Reshaping a nanobody against a bacterial thioesterase domain-containing protein

The target, a bacterial thioesterase domain-containing protein: MPATDFVDDLGIQPRGFIDGNYVIELEINPRHLNVGGIVHGGVICSLLDTALARSFFYALPGKQLSAATLEMKVNFLGSAKEGILKASGRVVNRTKRTAYVEGLVENGQGRVLARGSATMMLFEESRVR

The starting nanobody: QVQLQESGGGLVQAGGSLRLSCAASGRTLFLAVMGWFRQAPGKEREFVAAISFIGSVKKYVDSVKGRFTISRDNSKNTVYLEMNSLKPEDTAVYYCGAAEGDLDLLDRKEPDMYWGQGTQVTVSS

Here is the predicted structure of the unmutated complex.
Amino acid sequence: MPATDFVDDLGIQPRGFIDGNYVIELEINPRHLNVGGIVHGGVICSLLDTALARSFFYALPGKQLSAATLEMKVNFLGSAKEGILKASGRVVNRTKRTAYVEGLVENGQGRVLARGSATMMLFEESRVR
Amino acid sequence: QVQLQESGGGLVQAGGSLRLSCAASGRTLFLAVMGWFRQAPGKEREFVAAISFIGSVKKYVDSVKGRFTISRDNSKNTVYLEMNSLKPEDTAVYYCGAAEGDLDLLDRKEPDMYWGQGTQVTVSS
Repeated sequence: MPATDFVDDLGIQPRGFIDGNYVIELEINPRHLNVGGIVHGGVICSLLDTALARSFFYALPGKQLSAATLEMKVNFLGSAKEGILKASGRVVNRTKRTAYVEGLVENGQGRVLARGSATMMLFEESRVR
Repeated sequence: QVQLQESGGGLVQAGGSLRLSCAASGRTLFLAVMGWFRQAPGKEREFVAAISFIGSVKKYVDSVKGRFTISRDNSKNTVYLEMNSLKPEDTAVYYCGAAEGDLDLLDRKEPDMYWGQGTQVTVSS
């Protein structure tokens, strides 16, 4: 098999768009849990990082841009031990070279487990290389 | 604070359709819940529909299930209520509500939400 990336290995799945909002999901399994039996904070951070970056990426249809996370802040507001986690975000503000994005993680009942924000650095992908 | 502006209300014949919109402005933090409530003359405000931030969890009062559809566009901080097969008993002032909390707040009689000014919907027989 070709090497999978970190997002695929973690089990994060794209769900496409719900009412125009890009959504990713993760079905919790035991490998996602910390020693206390709840979803590891690092898993939540990975969901947010992926959702924030992709929500920005898809908000700019037709542009060939890459983004790198410069800074991310996460507030953990709840816990989960089973079920489906969902994440999405939105672009709040953008300059030529940066974007500020916000998003959150919900469980399958719409309970907020975490809120996040990030500053993304934007750059155009080179087509001559 | 958050400011909510409803639009799309009006007069419509029974069986007709309307689409309400509510745009949130001001504070930039997430509104984890957005929804619609209504108040008919002489009655208490009642819950109509609500939607989670991601839009994957939607709740409706039983009397509107199958006729009303809630959706949201987070890029515009806007929630919509598409109302079909309207009945005279749907006549009310429709209020947009939004909160930073989650859908659990809807278990309260008077949820702690930011409120719009309301838009009148009148369904004639």

The site spans target strands bearing Lys86, Leu104, Glu106 and Arg115, and the loop from Asn107 to Val112. Numbering is sequential along each chain, following no antibody scheme, and every substitution is in the binder. All structures and binding effects here come from computation rather than experiment. The incumbent is the best design so far, initially the starting nanobody.

Problem. Leu29 in CDR1 grazes target Arg90 and Glu102, and Gly55 in CDR2 grazes target Ile18. Is the L29N, G55L design going to bind worse?

Solution. Yes, predicted binding is far worse, with no reliable pose. Leucine may not fit where glycine does, but either substitution could be responsible.

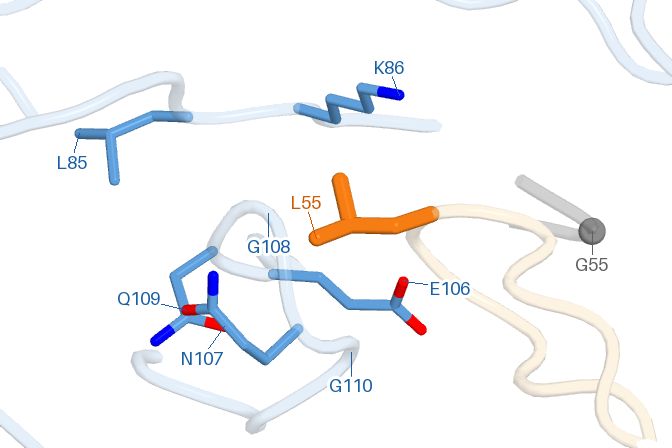
G55L overlaid on the earlier pose near target Lys86 and Glu106, with the old residue gray, the new orange and the target blue. Each close-up shows one of several predicted models, with close polar atoms joined by dashes; the discussion ignores those that don't recur across predictions.

Problem. Phe30 rests against target Glu102, Gly103, Leu104 and Arg115, while Asp102 in CDR3 meets target Arg111 and Val112. If F30D, D102I and L29N were the only differences from the incumbent, would binding remain the same?

Solution. No, it is predicted to fall sharply, and no dependable pose emerges. Putting a carboxylate beside target Glu102 is one plausible cost.

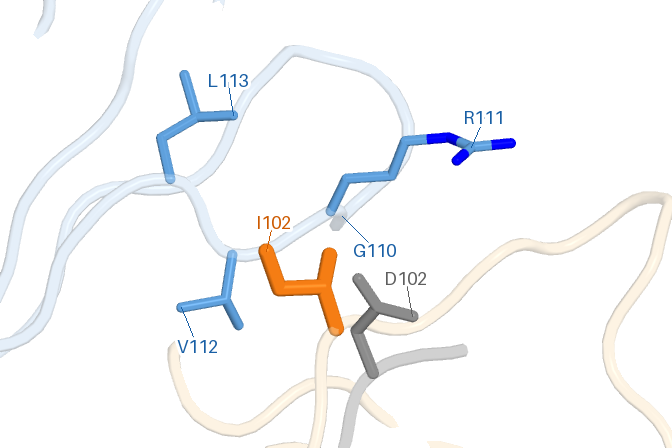
D102I overlaid on the earlier pose, beside target Arg111 and Val112.

Problem. Ser52 and Ser56 in CDR2 hydrogen-bond to target Glu106 and Lys86 respectively, and binder Asp104 forms a salt bridge with target Arg111. Does the S52F, S56A, D104S design bind less well?

Solution. Yes, much less well in the prediction, which cannot place the nanobody with confidence. Lost hydroxyls and a bulky ring may both contribute.

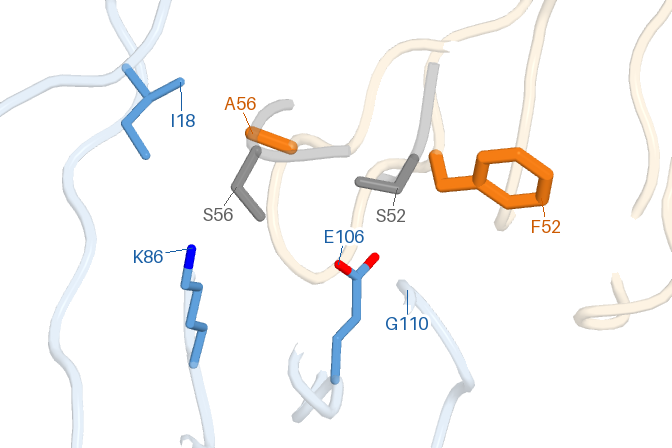
S56A and S52F overlaid on the earlier pose, near target Lys86 and Glu106.

Problem. Consider the same three polar contacts. What is the binding outcome of S52N, S56G and D104S?

Solution. A large predicted reduction, again without a trustworthy pose. The serines may be hard to replace, although both designs also share D104S.

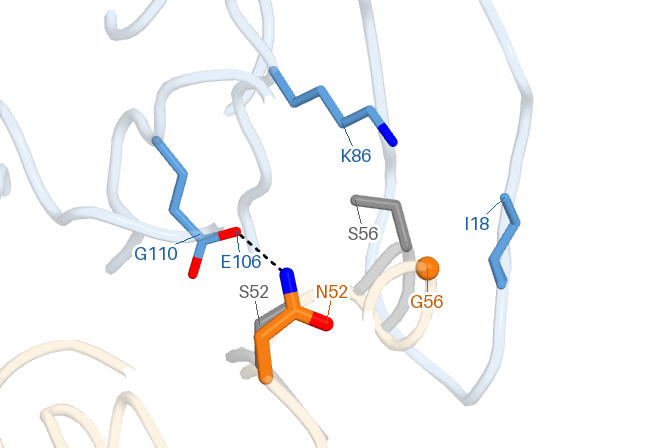
S52N and S56G near target Lys86 and Glu106.

Problem. Phe30 covers the target strand around Gly103, and binder Phe53 lies against target Ser88 and Leu104. Do F30W and F53A compromise binding?

Solution. No, they bring a predicted improvement and give us a new incumbent. Trp30 reaches target Arg90 and hydrogen-bonds to target Glu102, while Ala53 keeps its backbone bond to target Glu106. Binder Ser56 switches its hydrogen bond to that glutamate, and binder Asp104 loses its salt bridge. The larger indole, with its donor NH, may suit this partly polar patch, though neither substitution is tested alone.

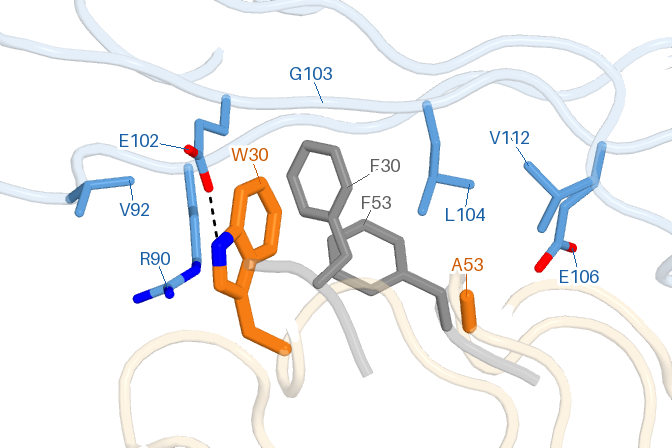
F30W and F53A with target Arg90, Glu102, Leu104 and Glu106.

Problem. Ile54 nestles among target Val23, Lys86, Ala87, Ser88, Leu104 and Glu106, while binder Leu103 brushes target Gln109. Is the I54L, L103I design going to bind worse?

Solution. Yes, it is predicted to. Leu54 lacks the packing with target Val23 and Ser88, and framework bonds to target Asp19 and Asn21 disappear. Different branching may shift how the nanobody sits.

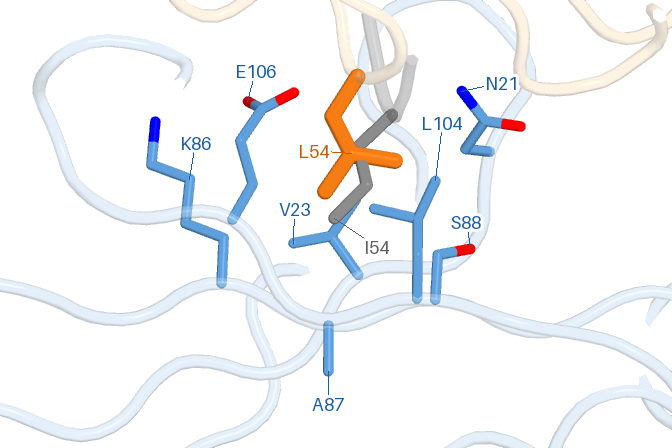
I54L among target Val23, Lys86, Ser88 and Leu104.

Problem. Ile54 occupies that same patch, and Ser56 touches target Lys86 and Glu106. With I54A and S56Q, would binding remain the same?

Solution. No, computed binding drops steeply and the pose becomes uncertain. Alanine probably leaves a gap, and glutamine may be too long for serine's place.

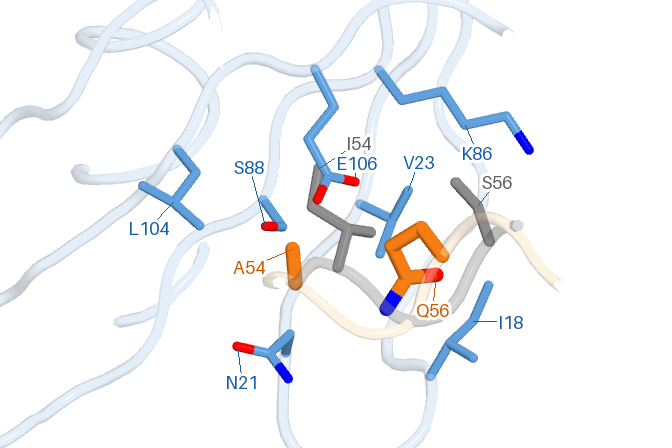
I54A and S56Q near target Val23, Lys86 and Glu106.

Problem. Near the closely packed Ile54, binder Val57 leans on target Gln109 and Gly110, a loop that binder Leu103 only skims. Does the I54Y, V57H, L103H design bind less well?

Solution. Yes, far less well by prediction, with no settled pose. Rings carrying polar atoms may fit poorly where aliphatic side chains sat.

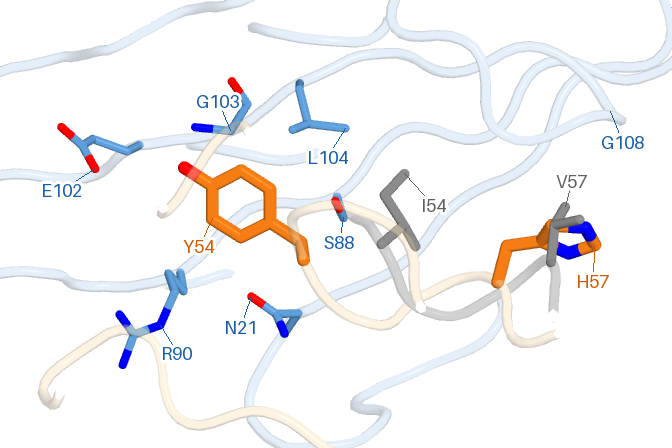
I54Y and V57H with target Ser88, Leu104 and Gly108.

Problem. In CDR3, Gly101 and Asp104 have no lasting target contact, and Leu103 just reaches target Gln109. What is the binding outcome of G101N, L103I and D104R?

Solution. A predicted improvement, and all three carry forward. Asn101 hydrogen-bonds to the backbone of target Val112, and binder Ile103 settles against target Gly110 and Arg111. The framework gains bonds to target Asp19 and Arg90, while binder Arg104 finds no steady partner. A closer hold on the target loop is a likely reason.

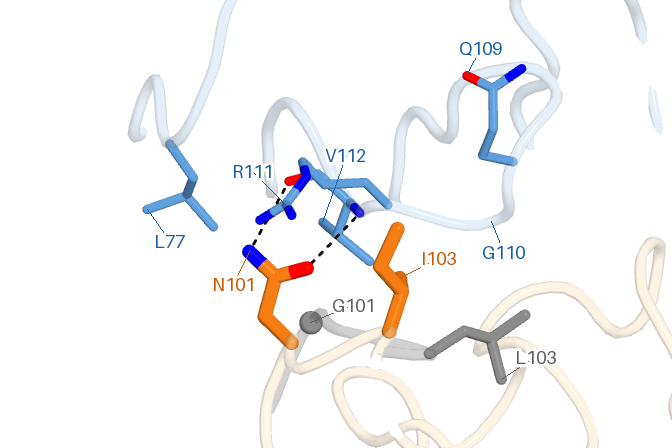
G101N and L103I beside target Gly110, Arg111 and Val112.

Problem. Binder Ala32 and Asp107 make no persistent contact, and Leu106 brushes target Gln109 and Gly110. Do A32Y, L106V and D107E compromise binding?

Solution. Yes, modelled binding weakens. None of the new residues holds the target, the bond from Asn101 to target Val112 goes, and binder Arg104 approaches the like charge of target Arg111. The damage appears indirect.

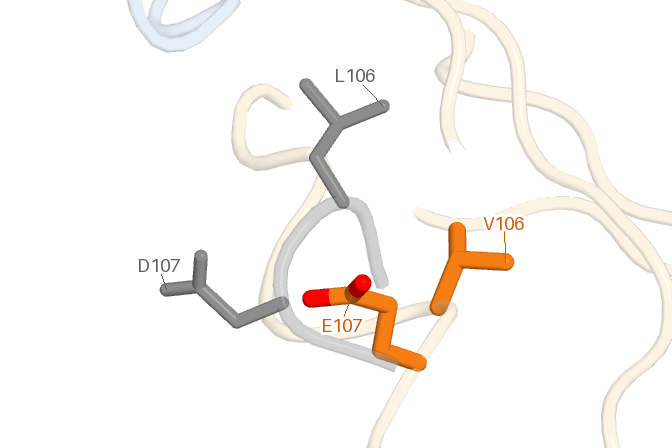
L106V and D107E, with the old binder overlaid on the new pose and no target residue close enough to draw.

Problem. Ile54 still lies against the target strands, and binder Leu106 at the edge of the target loop. Is the I54L, L106V design going to bind worse?

Solution. Yes, the prediction is worse. Leu54 misses target Val23, binder Val106 makes no stable contact, and Trp30 loses its packing with target Gly103 and Leu104. That disturbance of CDR1 may be the cost.

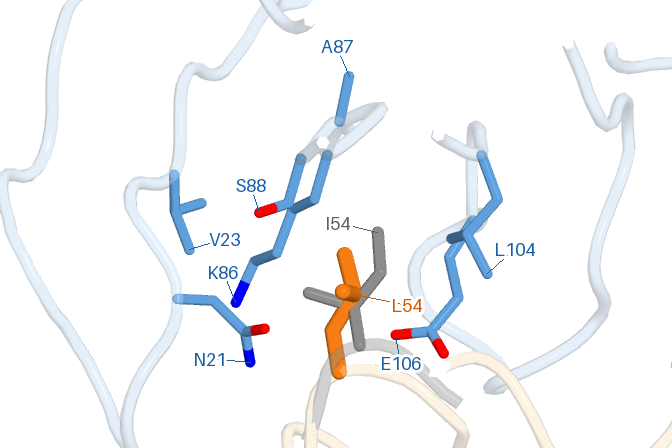
I54L with target Val23, Ala87, Leu104 and Glu106.

Problem. Gly55 grazes target Ile18 and Glu106, binder Ser56 bonds to that glutamate, and Leu106 skims the target loop. With G55K, S56H and L106T, would binding remain the same?

Solution. No, it is expected to decrease greatly, and no credible pose remains. Larger side chains may crowd this CDR2 turn.

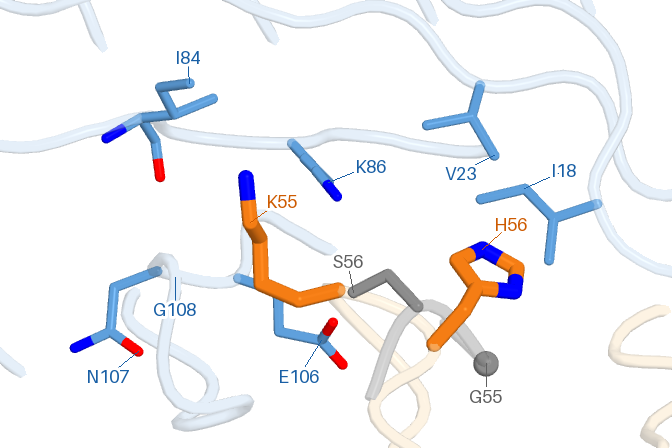
S56H and G55K overlaid on the earlier pose, near target Ile18, Lys86 and Glu106.

Problem. Asp107 and Met113 in CDR3 have no regular target partner, whereas Ile54 touches target Val23 and the neighbouring strands. Does the I54L, D107E, M113L design bind less well?

Solution. No, it is predicted to bind better, and becomes the incumbent. Leu54 keeps isoleucine's contacts except target Val23, while binder Glu107 and Leu113 make no steady ones. Binder Leu29 and Trp30 gain contacts with target Arg115, although binder Lys58 loses its salt bridge to target Asp19. I54L and D107E also appear in losing designs, so context seems to matter, and the contacts do not identify which substitution helps.

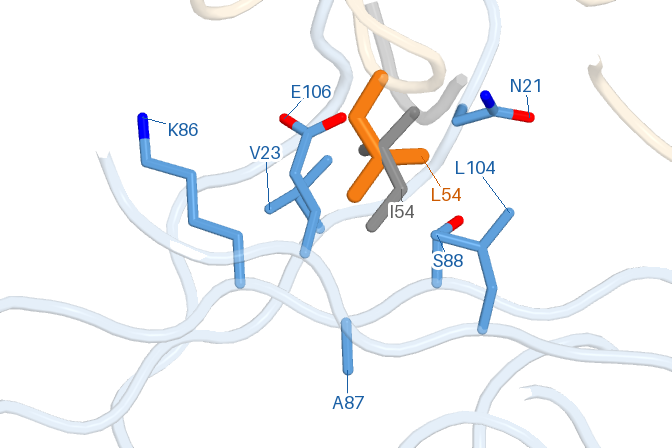
I54L beside target Val23, Lys86, Ser88 and Glu106.

Problem. Ala32 lightly touches target Arg115, while binder Leu105 and Lys109 have no consistent contact. What is the binding outcome of A32Y, L105A and K109G?

Solution. A predicted reduction. Tyr32 adds no packing, and Trp30 loses its backbone bond to target Arg115. The binder's loops may shift, but the cause is unclear.

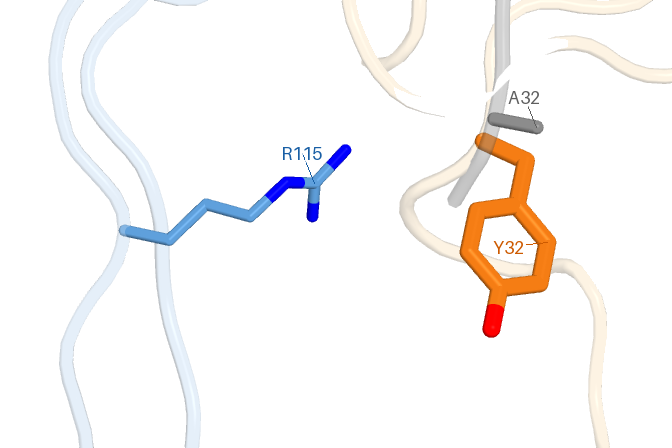
A32Y beside target Arg115.

Problem. Val57 rests on target Gln109 and Gly110, and binder Asn101 bonds to target Val112 and Arg115. Do V57T and N101Y compromise binding?

Solution. Yes, severely in the prediction. Thr57 bonds to the backbone of target Gly108, and binder Tyr101 reaches target Leu77 but lacks the bond to target Arg115. Binder Ile103 also lets go of target Gly110. The new contacts apparently cannot repay those lost.

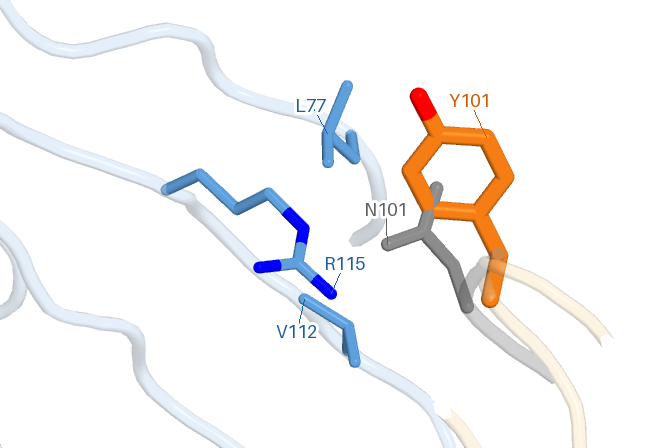
N101Y with target Leu77, Val112 and Arg115.

The best design overall carries F30W, F53A, I54L, G101N, L103I, D104R, D107E and M113L. Its interface is confidently modelled, and it is predicted to bind far better than the starting nanobody.

Its sequence: QVQLQESGGGLVQAGGSLRLSCAASGRTLWLAVMGWFRQAPGKEREFVAAISALGSVKKYVDSVKGRFTISRDNSKNTVYLEMNSLKPEDTAVYYCGAAENDIRLLERKEPDLYWGQGTQVTVSS

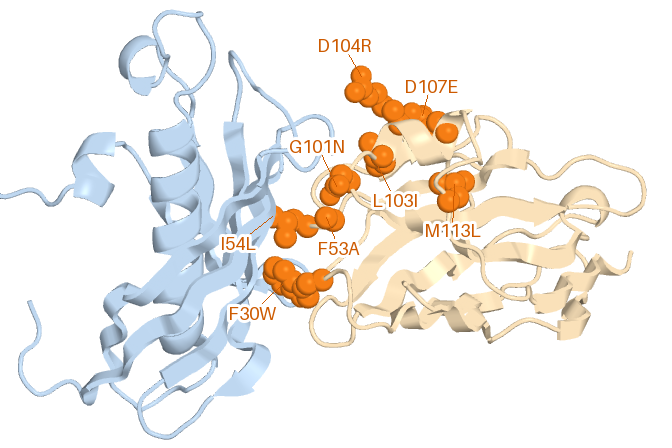
The final complex, with the target pale blue, the binder pale orange and the side chains that differ from the start as orange spheres.

What, then, does this target want? On its strands, the predictions favor a large aromatic at binder position 30 and a branched aliphatic, leucine or isoleucine, at 54. Alanine suffices at 53 alongside Trp30. Small hydroxyl side chains at 52 and 56 serve target Glu106, with glycine kept at 55. Along the target loop, the predictions favor binder Val57 and Ile103 for packing, and Asn101 to link target Val112 and Arg115.

They disfavor designs with an acid at binder position 30, alanine or tyrosine at 54, added bulk at 52, 55 or 56, or tyrosine at 32 or 101. Because the substitutions always come in groups, each preference remains an inference.